Side-chain changes in a nanobody modelled against a putative phosphoglycerate mutase

The target is a putative phosphoglycerate mutase from Brevibacteriaceae, possibly a single domain of the protein, and the binder is a 113-residue nanobody. The structures and outcomes described here are all computational predictions, and none has been measured in a laboratory.

Target sequence: MTAQTVILWRHGQTTFNNTGKFQGHIDTELDDSGRAQVRRSAPVIASARPVRIVTSDLRRATQTAAALAELVHIEPESDSRLRETAYGKWEGLTRAEVQQRWPDELTSWTGGNDDPTHGGESRRSSATRVADAIKEYIASTAGGTLVVVGHGGSLRGAVGQLLELPLSSWDRFAVPQNSYWAVLEQRRQGLTLTQFNLGPGVVAD

Starting nanobody: QVQLVESGGGLVQPGRSLRLSCAASGYDISSSAMAWYRQAPGKQRELVASITSNGNTYYADSVKGRFTISRDNGKNTVYLQMNSLKPEDTAVYYCNVAAKDYWGQGTQVTVSS

Here is the predicted structure of the unmutated complex.
Amino acid sequence: MTAQTVILWRHGQTTFNNTGKFQGHIDTELDDSGRAQVRRSAPVIASARPVRIVTSDLRRATQTAAALAELVHIEPESDSRLRETAYGKWEGLTRAEVQQRWPDELTSWTGGNDDPTHGGESRRSSATRVADAIKEYIASTAGGTLVVVGHGGSLRGAVGQLLELPLSSWDRFAVPQNSYWAVLEQRRQGLTLTQFNLGPGVVAD
Amino acid sequence: QVQLVESGGGLVQPGRSLRLSCAASGYDISSSAMAWYRQAPGKQRELVASITSNGNTYYADSVKGRFTISRDNGKNTVYLQMNSLKPEDTAVYYCNVAAKDYWGQGTQVTVSS
Repeated sequence: MTAQTVILWRHGQTTFNNTGKFQGHIDTELDDSGRAQVRRSAPVIASARPVRIVTSDLRRATQTAAALAELVHIEPESDSRLRETAYGKWEGLTRAEVQQRWPDELTSWTGGNDDPTHGGESRRSSATRVADAIKEYIASTAGGTLVVVGHGGSLRGAVGQLLELPLSSWDRFAVPQNSYWAVLEQRRQGLTLTQFNLGPGVVAD
Repeated sequence: QVQLVESGGGLVQPGRSLRLSCAASGYDISSSAMAWYRQAPGKQRELVASITSNGNTYYADSVKGRFTISRDNGKNTVYLQMNSLKPEDTAVYYCNVAAKDYWGQGTQVTVSS
């Protein structure tokens, strides 16, 4: 029996999230807000009693995974296939800076064109590698709940890919918020998105 | 015409070791997770160990620390090193391409005095 539940957990906030910069493969770390976010989310995710934790090898993801690992005593496994979409020449720049330098490329990309003129990856390419990795971990885990810690753009794409949705429909659901997660469950009809963009809920403080 | 052929099983005394091999043909394992399952008489088939295409491993609690899964993609082969064998490890061991219905025919491992 393979993993029955998959939690797709987006890393906590970084300074690039806070300042609106494309991160891609730039190895940013959680900021103070991000660390606080993951401290609130990790106990809720731990209550699902995960049996395995896999994470992007980028620090913002490994730092997020570590907060859960401390609670459940499971060593996270790193996999570079879980990285964010590579954004090439846009990495390190804000949307406004990209708009100023490459307005037609940005308009085309944000309008749904998947040609990676920025020099990185298409949405399809990053989604495929992330979804393929997730499928391997589902198949290689004996039941229970698998937690996958990844990134906003590539996790949204992976959900679209795993649900076999056309690329044109992926922007109809949001990128999960920093440190929020989605839940996929094995069902008769296949892997099913049962919850999306979950957070710690009503915070006591 | 995918074929998985397990070998290396046999009768051994408790505490000894065996190394199982699974040679694949008709399918390139390099991009797939591979797994070893076992089935004892009267019991359900259970996952023993698995290895992803990038080398991350998973073990059932009953074999952790004693068994090691590995892969050699150049030889299209997966291995299970079984150390400190116990009578409870007695079973038919099957190789599987994870997430696919490709199974070997199995190799018997018997651990007995």

The site comprises the target's helical residues R81 and K135 to S140, strand residues R52 and E77 to D79, and loop residues T141 and A142. The starting nanobody meets it mainly through CDR2, with help from CDR1, CDR3 and framework L47. Numbering is sequential along each chain and follows no antibody scheme. Every change is made in the binder, and each round is compared with the best design so far.

Round 1 changes T to S at position 52 and N to S at position 54, both in CDR2, and is strongly disfavored by the calculation. T52 had rested against target Y137, and N54 had hydrogen-bonded to target D79. The shorter serines may not reach these partners, although the variant has no reliable binding mode to inspect.

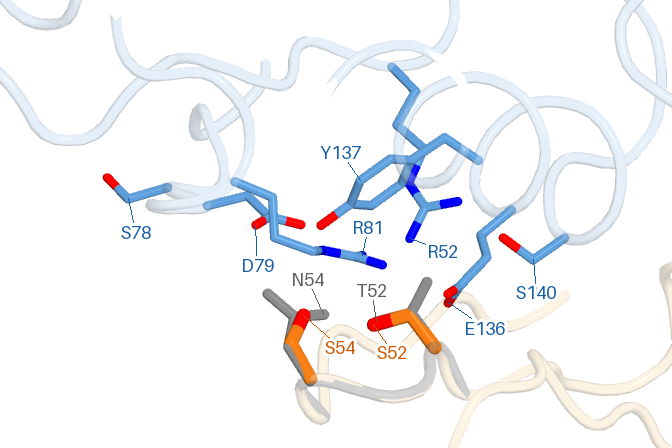
T to S at 52 and N to S at 54, overlaid on the earlier pose near target D79 and Y137, with old side chains gray, new ones orange and target residues blue. Only one of the repeated predictions is pictured each time, with dashes for its possible hydrogen bonds; the discussion ignores those that don't recur across predictions.

Round 2 changes T to V at position 52 and A to V at position 99, in CDR3. Predicted affinity increases. V52 keeps the contact with target Y137 and adds E136, while V99 lies against E136 where alanine only grazed A139. Binder L47 and N54 also gain packing, on target T141 and D79 respectively. Modest nonpolar side chains plausibly fit this helix face well, though the credit cannot be divided. Both valines are carried forward.

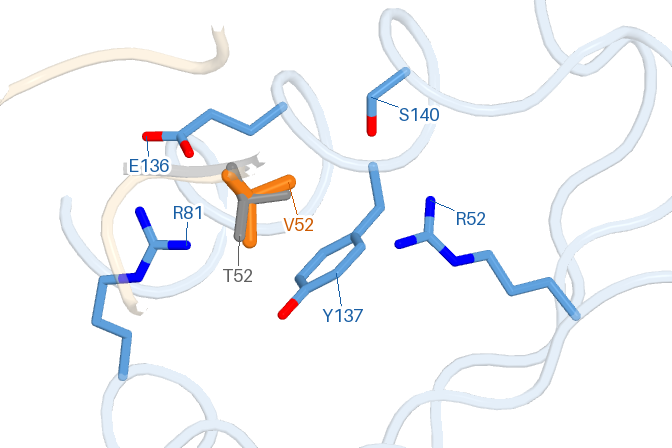
T to V at 52, beside target E136 and Y137.

In round 3, A to I at position 33 (CDR1) and S to R at position 53 (CDR2) are predicted to be highly deleterious. A33 had sat against target E136, and S53 had hydrogen-bonded to E136 and R81. No dependable complex emerges, perhaps because the added bulk crowds E136.

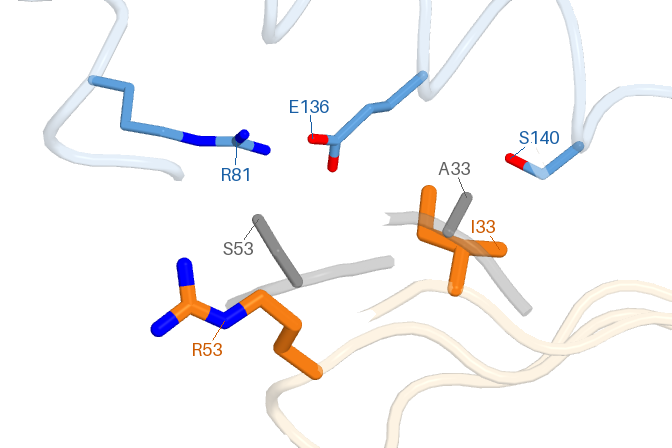
S to R at 53 and A to I at 33, with target R81, E136 and S140.

Round 4 combines S to H at position 50, N to Y at position 56 and A to W at position 98. Predicted affinity decreases sharply. S50 had hydrogen-bonded to the target's S140 backbone, N56 to its S78 backbone and Y137, and A98 had touched A139. Rings may be too large for these places, but the model cannot position the variant with confidence.

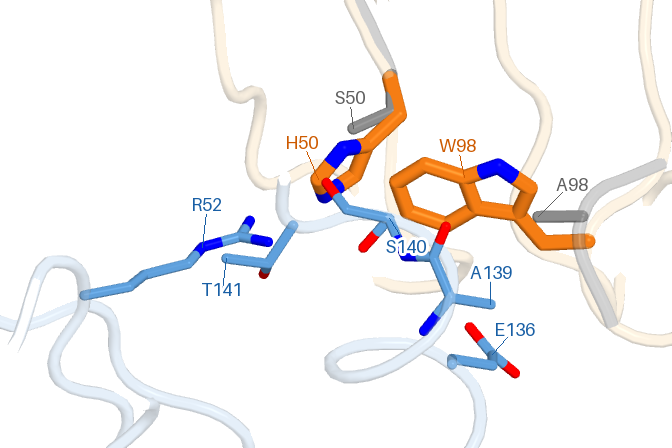
A to W at 98 and S to H at 50, overlaid on the earlier pose near target A139 and S140.

Round 5, with S to N at position 32 (CDR1) and Y to I at position 58 (CDR2), is heavily disfavored by the calculation. Either residue at 32 only brushes target E136. I58 keeps the tyrosine's contact with target R52 but loses A142, and binder L47 parts from T141. This suggests that a broad ring helps cover the target loop.

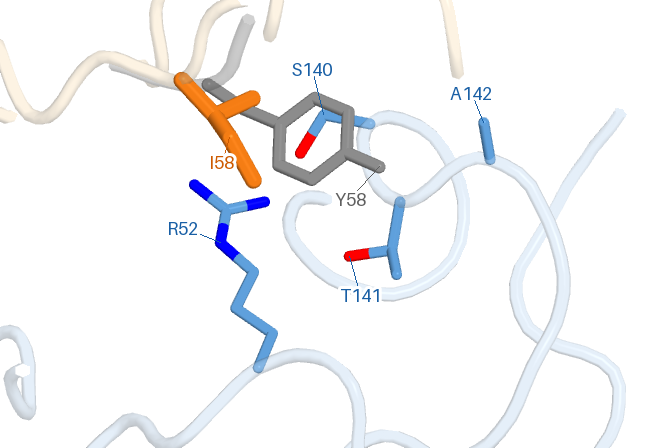
Y to I at 58, with target R52, T141 and A142.

Round 6 changes A to F at position 33 and A to I at position 98, and predicted affinity decreases greatly. The alanines had lain against target E136 and A139. The resulting placement is uncertain, but as in rounds 3 and 4, there may be little room beyond a methyl group.

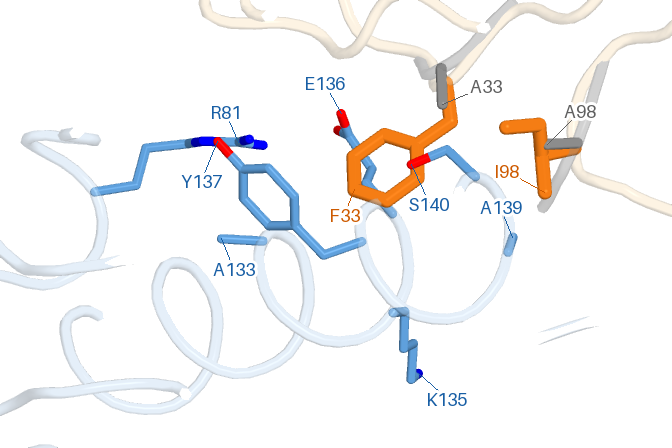
A to F at 33 and A to I at 98, overlaid on the earlier pose near target E136 and A139.

In round 7, S to K at position 31 (CDR1) and S to R at position 53 are predicted to be roughly neutral, and neither is kept. Position 31 stays at the fringe. R53 trades serine's hydrogen bonds for packing and a salt bridge with target E136, but approaches the like charge of R81, so gains and costs may cancel. Arginine can thus be accommodated, which casts suspicion on I33 in round 3.

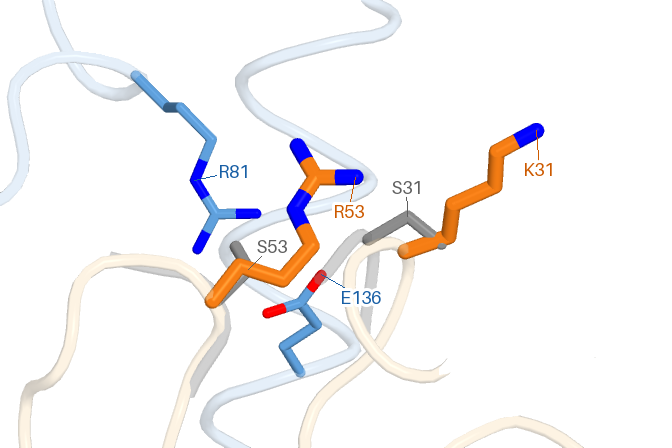
S to R at 53 and S to K at 31, with target R81 and E136.

Round 8 changes S to A at position 50 and N to Q at position 54, a pair favored by the calculation. A50 still touches target S140 without bonding to its backbone, and binder L47 now reaches S140 too. Q54 rests on target D79 but gives up hydrogen bonds to D79 and the S78 backbone. Closer nonpolar packing may compensate, though the contacts do not fully explain the gain. Both changes are retained.

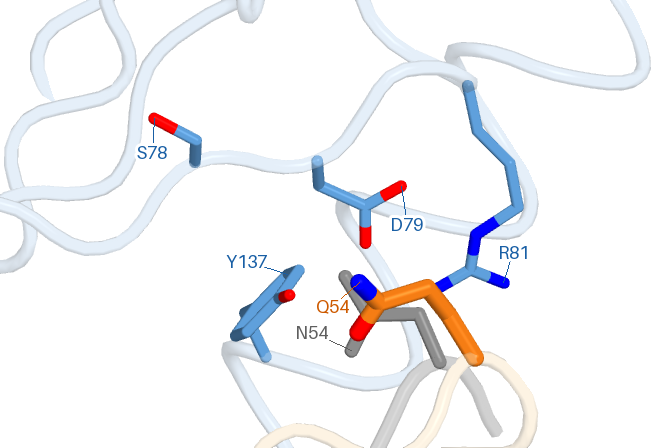
N to Q at 54, with target S78, D79 and Y137.

Round 9 introduces S to N at position 31 and V to E at position 52. Predicted affinity decreases steeply, and no credible binding mode is found. S31 was peripheral, whereas V52 lay on target E136 and Y137, so a partly buried carboxylate beside E136 is the likelier cause.

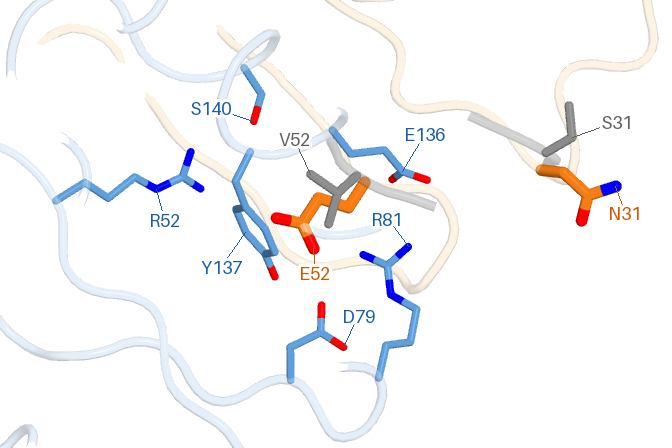
V to E at 52 and S to N at 31, overlaid on the earlier pose near target E136 and Y137.

In round 10, N to P at position 56 and Y to R at position 58 are predicted to be severely deleterious. Proline cannot reproduce asparagine's hydrogen bonds to target S78 and Y137, and arginine would put positive charge where tyrosine met target R52. Both explanations are inferences, since the complex is poorly defined.

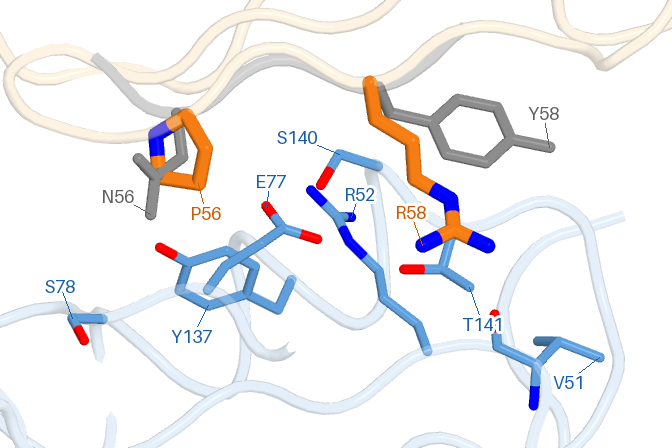
Y to R at 58 and N to P at 56, overlaid on the earlier pose near target R52, S78 and Y137.

Round 11 changes D to T at position 28 (CDR1), Q to N at position 54 and T to I at position 57 (CDR2). The set is predicted to be beneficial. The restored N54 hydrogen-bonds to target D79, Y137 and the S78 backbone, and the backbone of binder A33 gains a hydrogen bond to E136. Position 28 makes no lasting contact, and 57 still only skims target R52 and E77. The shorter amide is the most visible explanation, but is not tested alone. All three changes are carried forward.

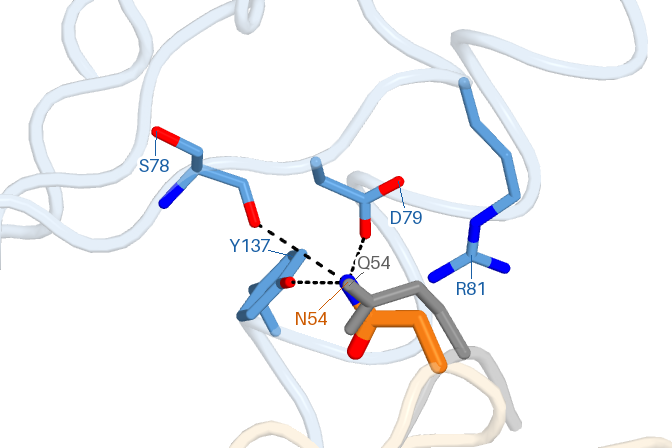
Q to N at 54, with target S78, D79 and Y137.

Round 12 changes S to Q at position 53 and N to Y at position 54, and the calculation strongly disfavors it. The larger residues probably disturb the hydrogen bonds linking this part of CDR2 to target S78, D79, R81, E136 and Y137, though no trustworthy structure shows how.

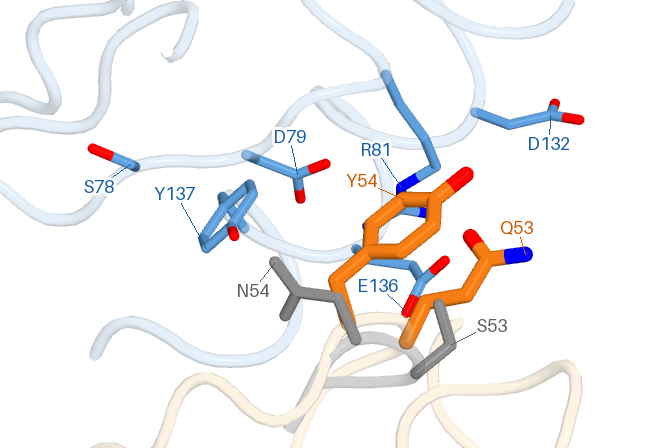
S to Q at 53 and N to Y at 54, overlaid on the earlier pose near target D79, R81 and E136.

With S to N at position 32 and S to R at position 53 in round 13, predicted affinity decreases. N32 remains marginal. R53 keeps the backbone hydrogen bond and forms a salt bridge to target E136, but again replaces a bond to R81 with likely repulsion. The contacts do not clearly explain the difference from round 7, and N32, also present in round 5, may contribute.

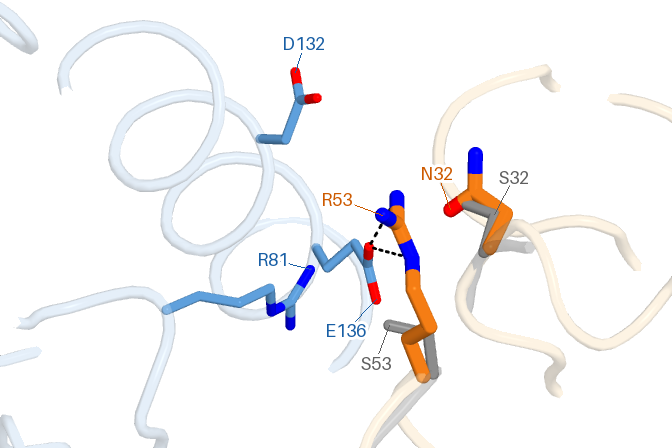
S to R at 53 and S to N at 32, with target R81 and E136.

Round 14 combines S to K at position 31, V to H at position 52 and N to V at position 56. It is predicted to be very deleterious, and the binder finds no settled position. K31 was tolerated in round 7, so the likelier causes are a polar ring against target E136 and Y137, or valine's inability to bond to S78 and Y137 as N56 did.

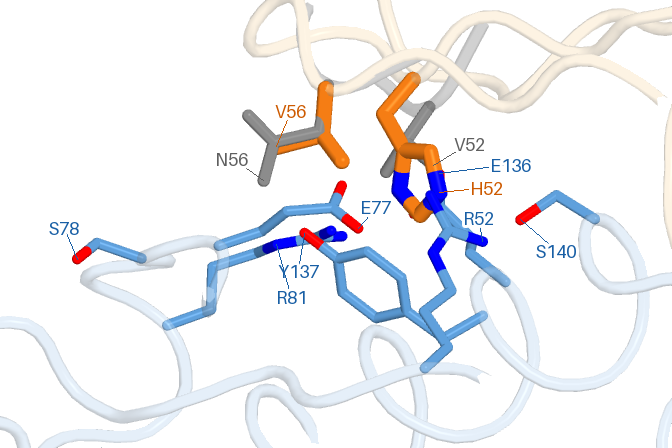
V to H at 52 and N to V at 56, overlaid on the earlier pose near target S78, E136 and Y137.

In round 15, A to Y at position 50 and N to D at position 54 are strongly disfavored by the calculation. Tyrosine may not fit where alanine met target S140, and aspartate would replace a hydrogen-bond donor with negative charge beside target D79. The model is too uncertain to separate these effects.

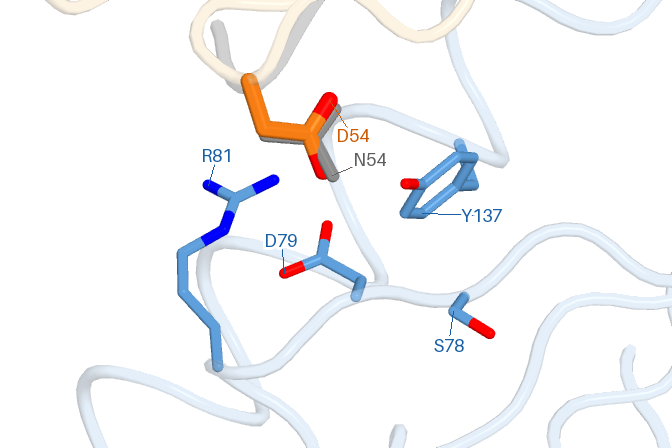
N to D at 54, overlaid on the earlier pose near target S78, D79 and Y137.

Round 16 changes S to M at position 53 and Y to H at position 58, and predicted affinity decreases. H58 preserves contact with target S140, T141 and A142, adds R52 and hydrogen-bonds to the A142 backbone. M53 touches target R81 but loses serine's side-chain bonds to R81 and E136, and the backbone bond from binder A33 to E136 disappears. These losses plausibly outweigh anything histidine adds.

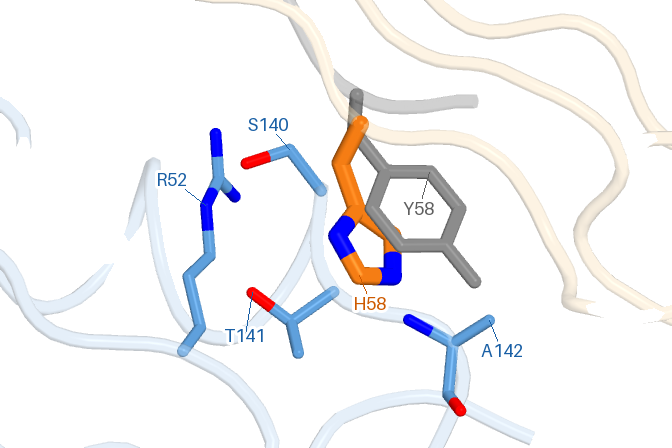
Y to H at 58, with target R52, S140, T141 and A142.

In round 17, N to H at position 56 and Y to R at position 58 are predicted to be highly deleterious, with no convincing complex. As in round 10, the variant gives up both the amide that bonds to target S78 and Y137 and the ring covering S140 to A142, so neither loss can be singled out.

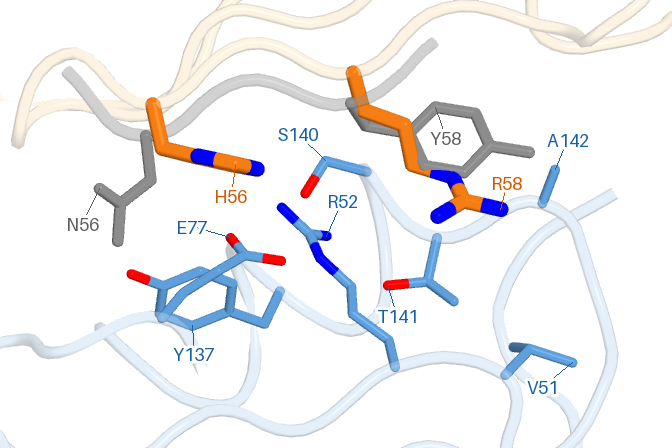
Y to R at 58 and N to H at 56, with target R52, Y137 and A142.

Round 18 changes V to Y at position 52 and V to L at position 99. Predicted affinity decreases sharply. V52 had fitted against target E136 and Y137, and V99 against K135 and E136. Larger side chains may hold the binder off the helix, although the placement is unreliable.

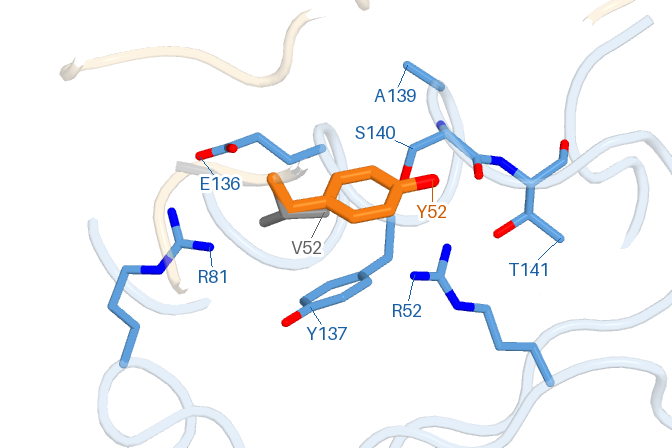
V to Y at 52, overlaid on the earlier pose near target E136, Y137 and S140.

The best design overall comes from round 11. It has a confidently modelled interface and is predicted to bind far better than the start, from which it differs by T28, A50, V52, I57 and V99.

Final nanobody: QVQLVESGGGLVQPGRSLRLSCAASGYTISSSAMAWYRQAPGKQRELVAAIVSNGNIYYADSVKGRFTISRDNGKNTVYLQMNSLKPEDTAVYYCNVAVKDYWGQGTQVTVSS

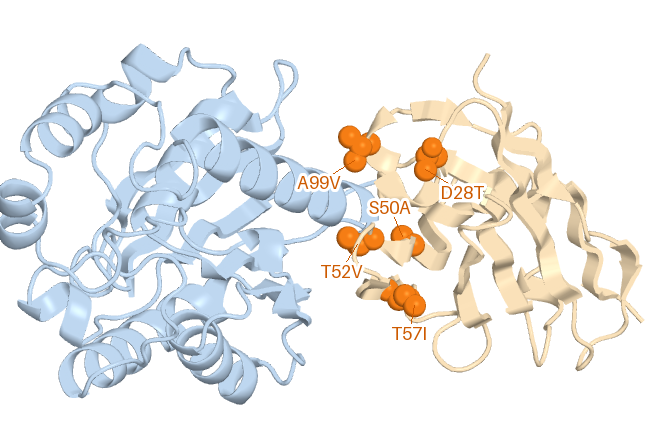
The whole final complex, with the target pale blue, the binder pale orange and side chains that differ from the start as orange spheres.

Against this target, the predictions favor compact nonpolar side chains along the helix: binder A33 on target E136, A50 on S140, V52 on E136 and Y137, A98 on A139, and V99 on K135 and E136. Beside these, they favor small, uncharged hydrogen-bonding residues, with binder S53 engaging target R81 and E136, N54 engaging S78, D79 and Y137, and N56 engaging S78 and Y137. Binder Y58 and L47 cover target S140 to A142, while positions 28, 31, 32 and 57 contribute little direct contact.

The predictions argue against bulk at binder positions 33, 50, 52, 98 and 99, acidic residues at 52 or 54, and removal of the amide at 56 or the ring at 58. Arginine at 53 brings no predicted gain despite its salt bridge. Because every round makes several changes together, these preferences for individual positions remain inferences.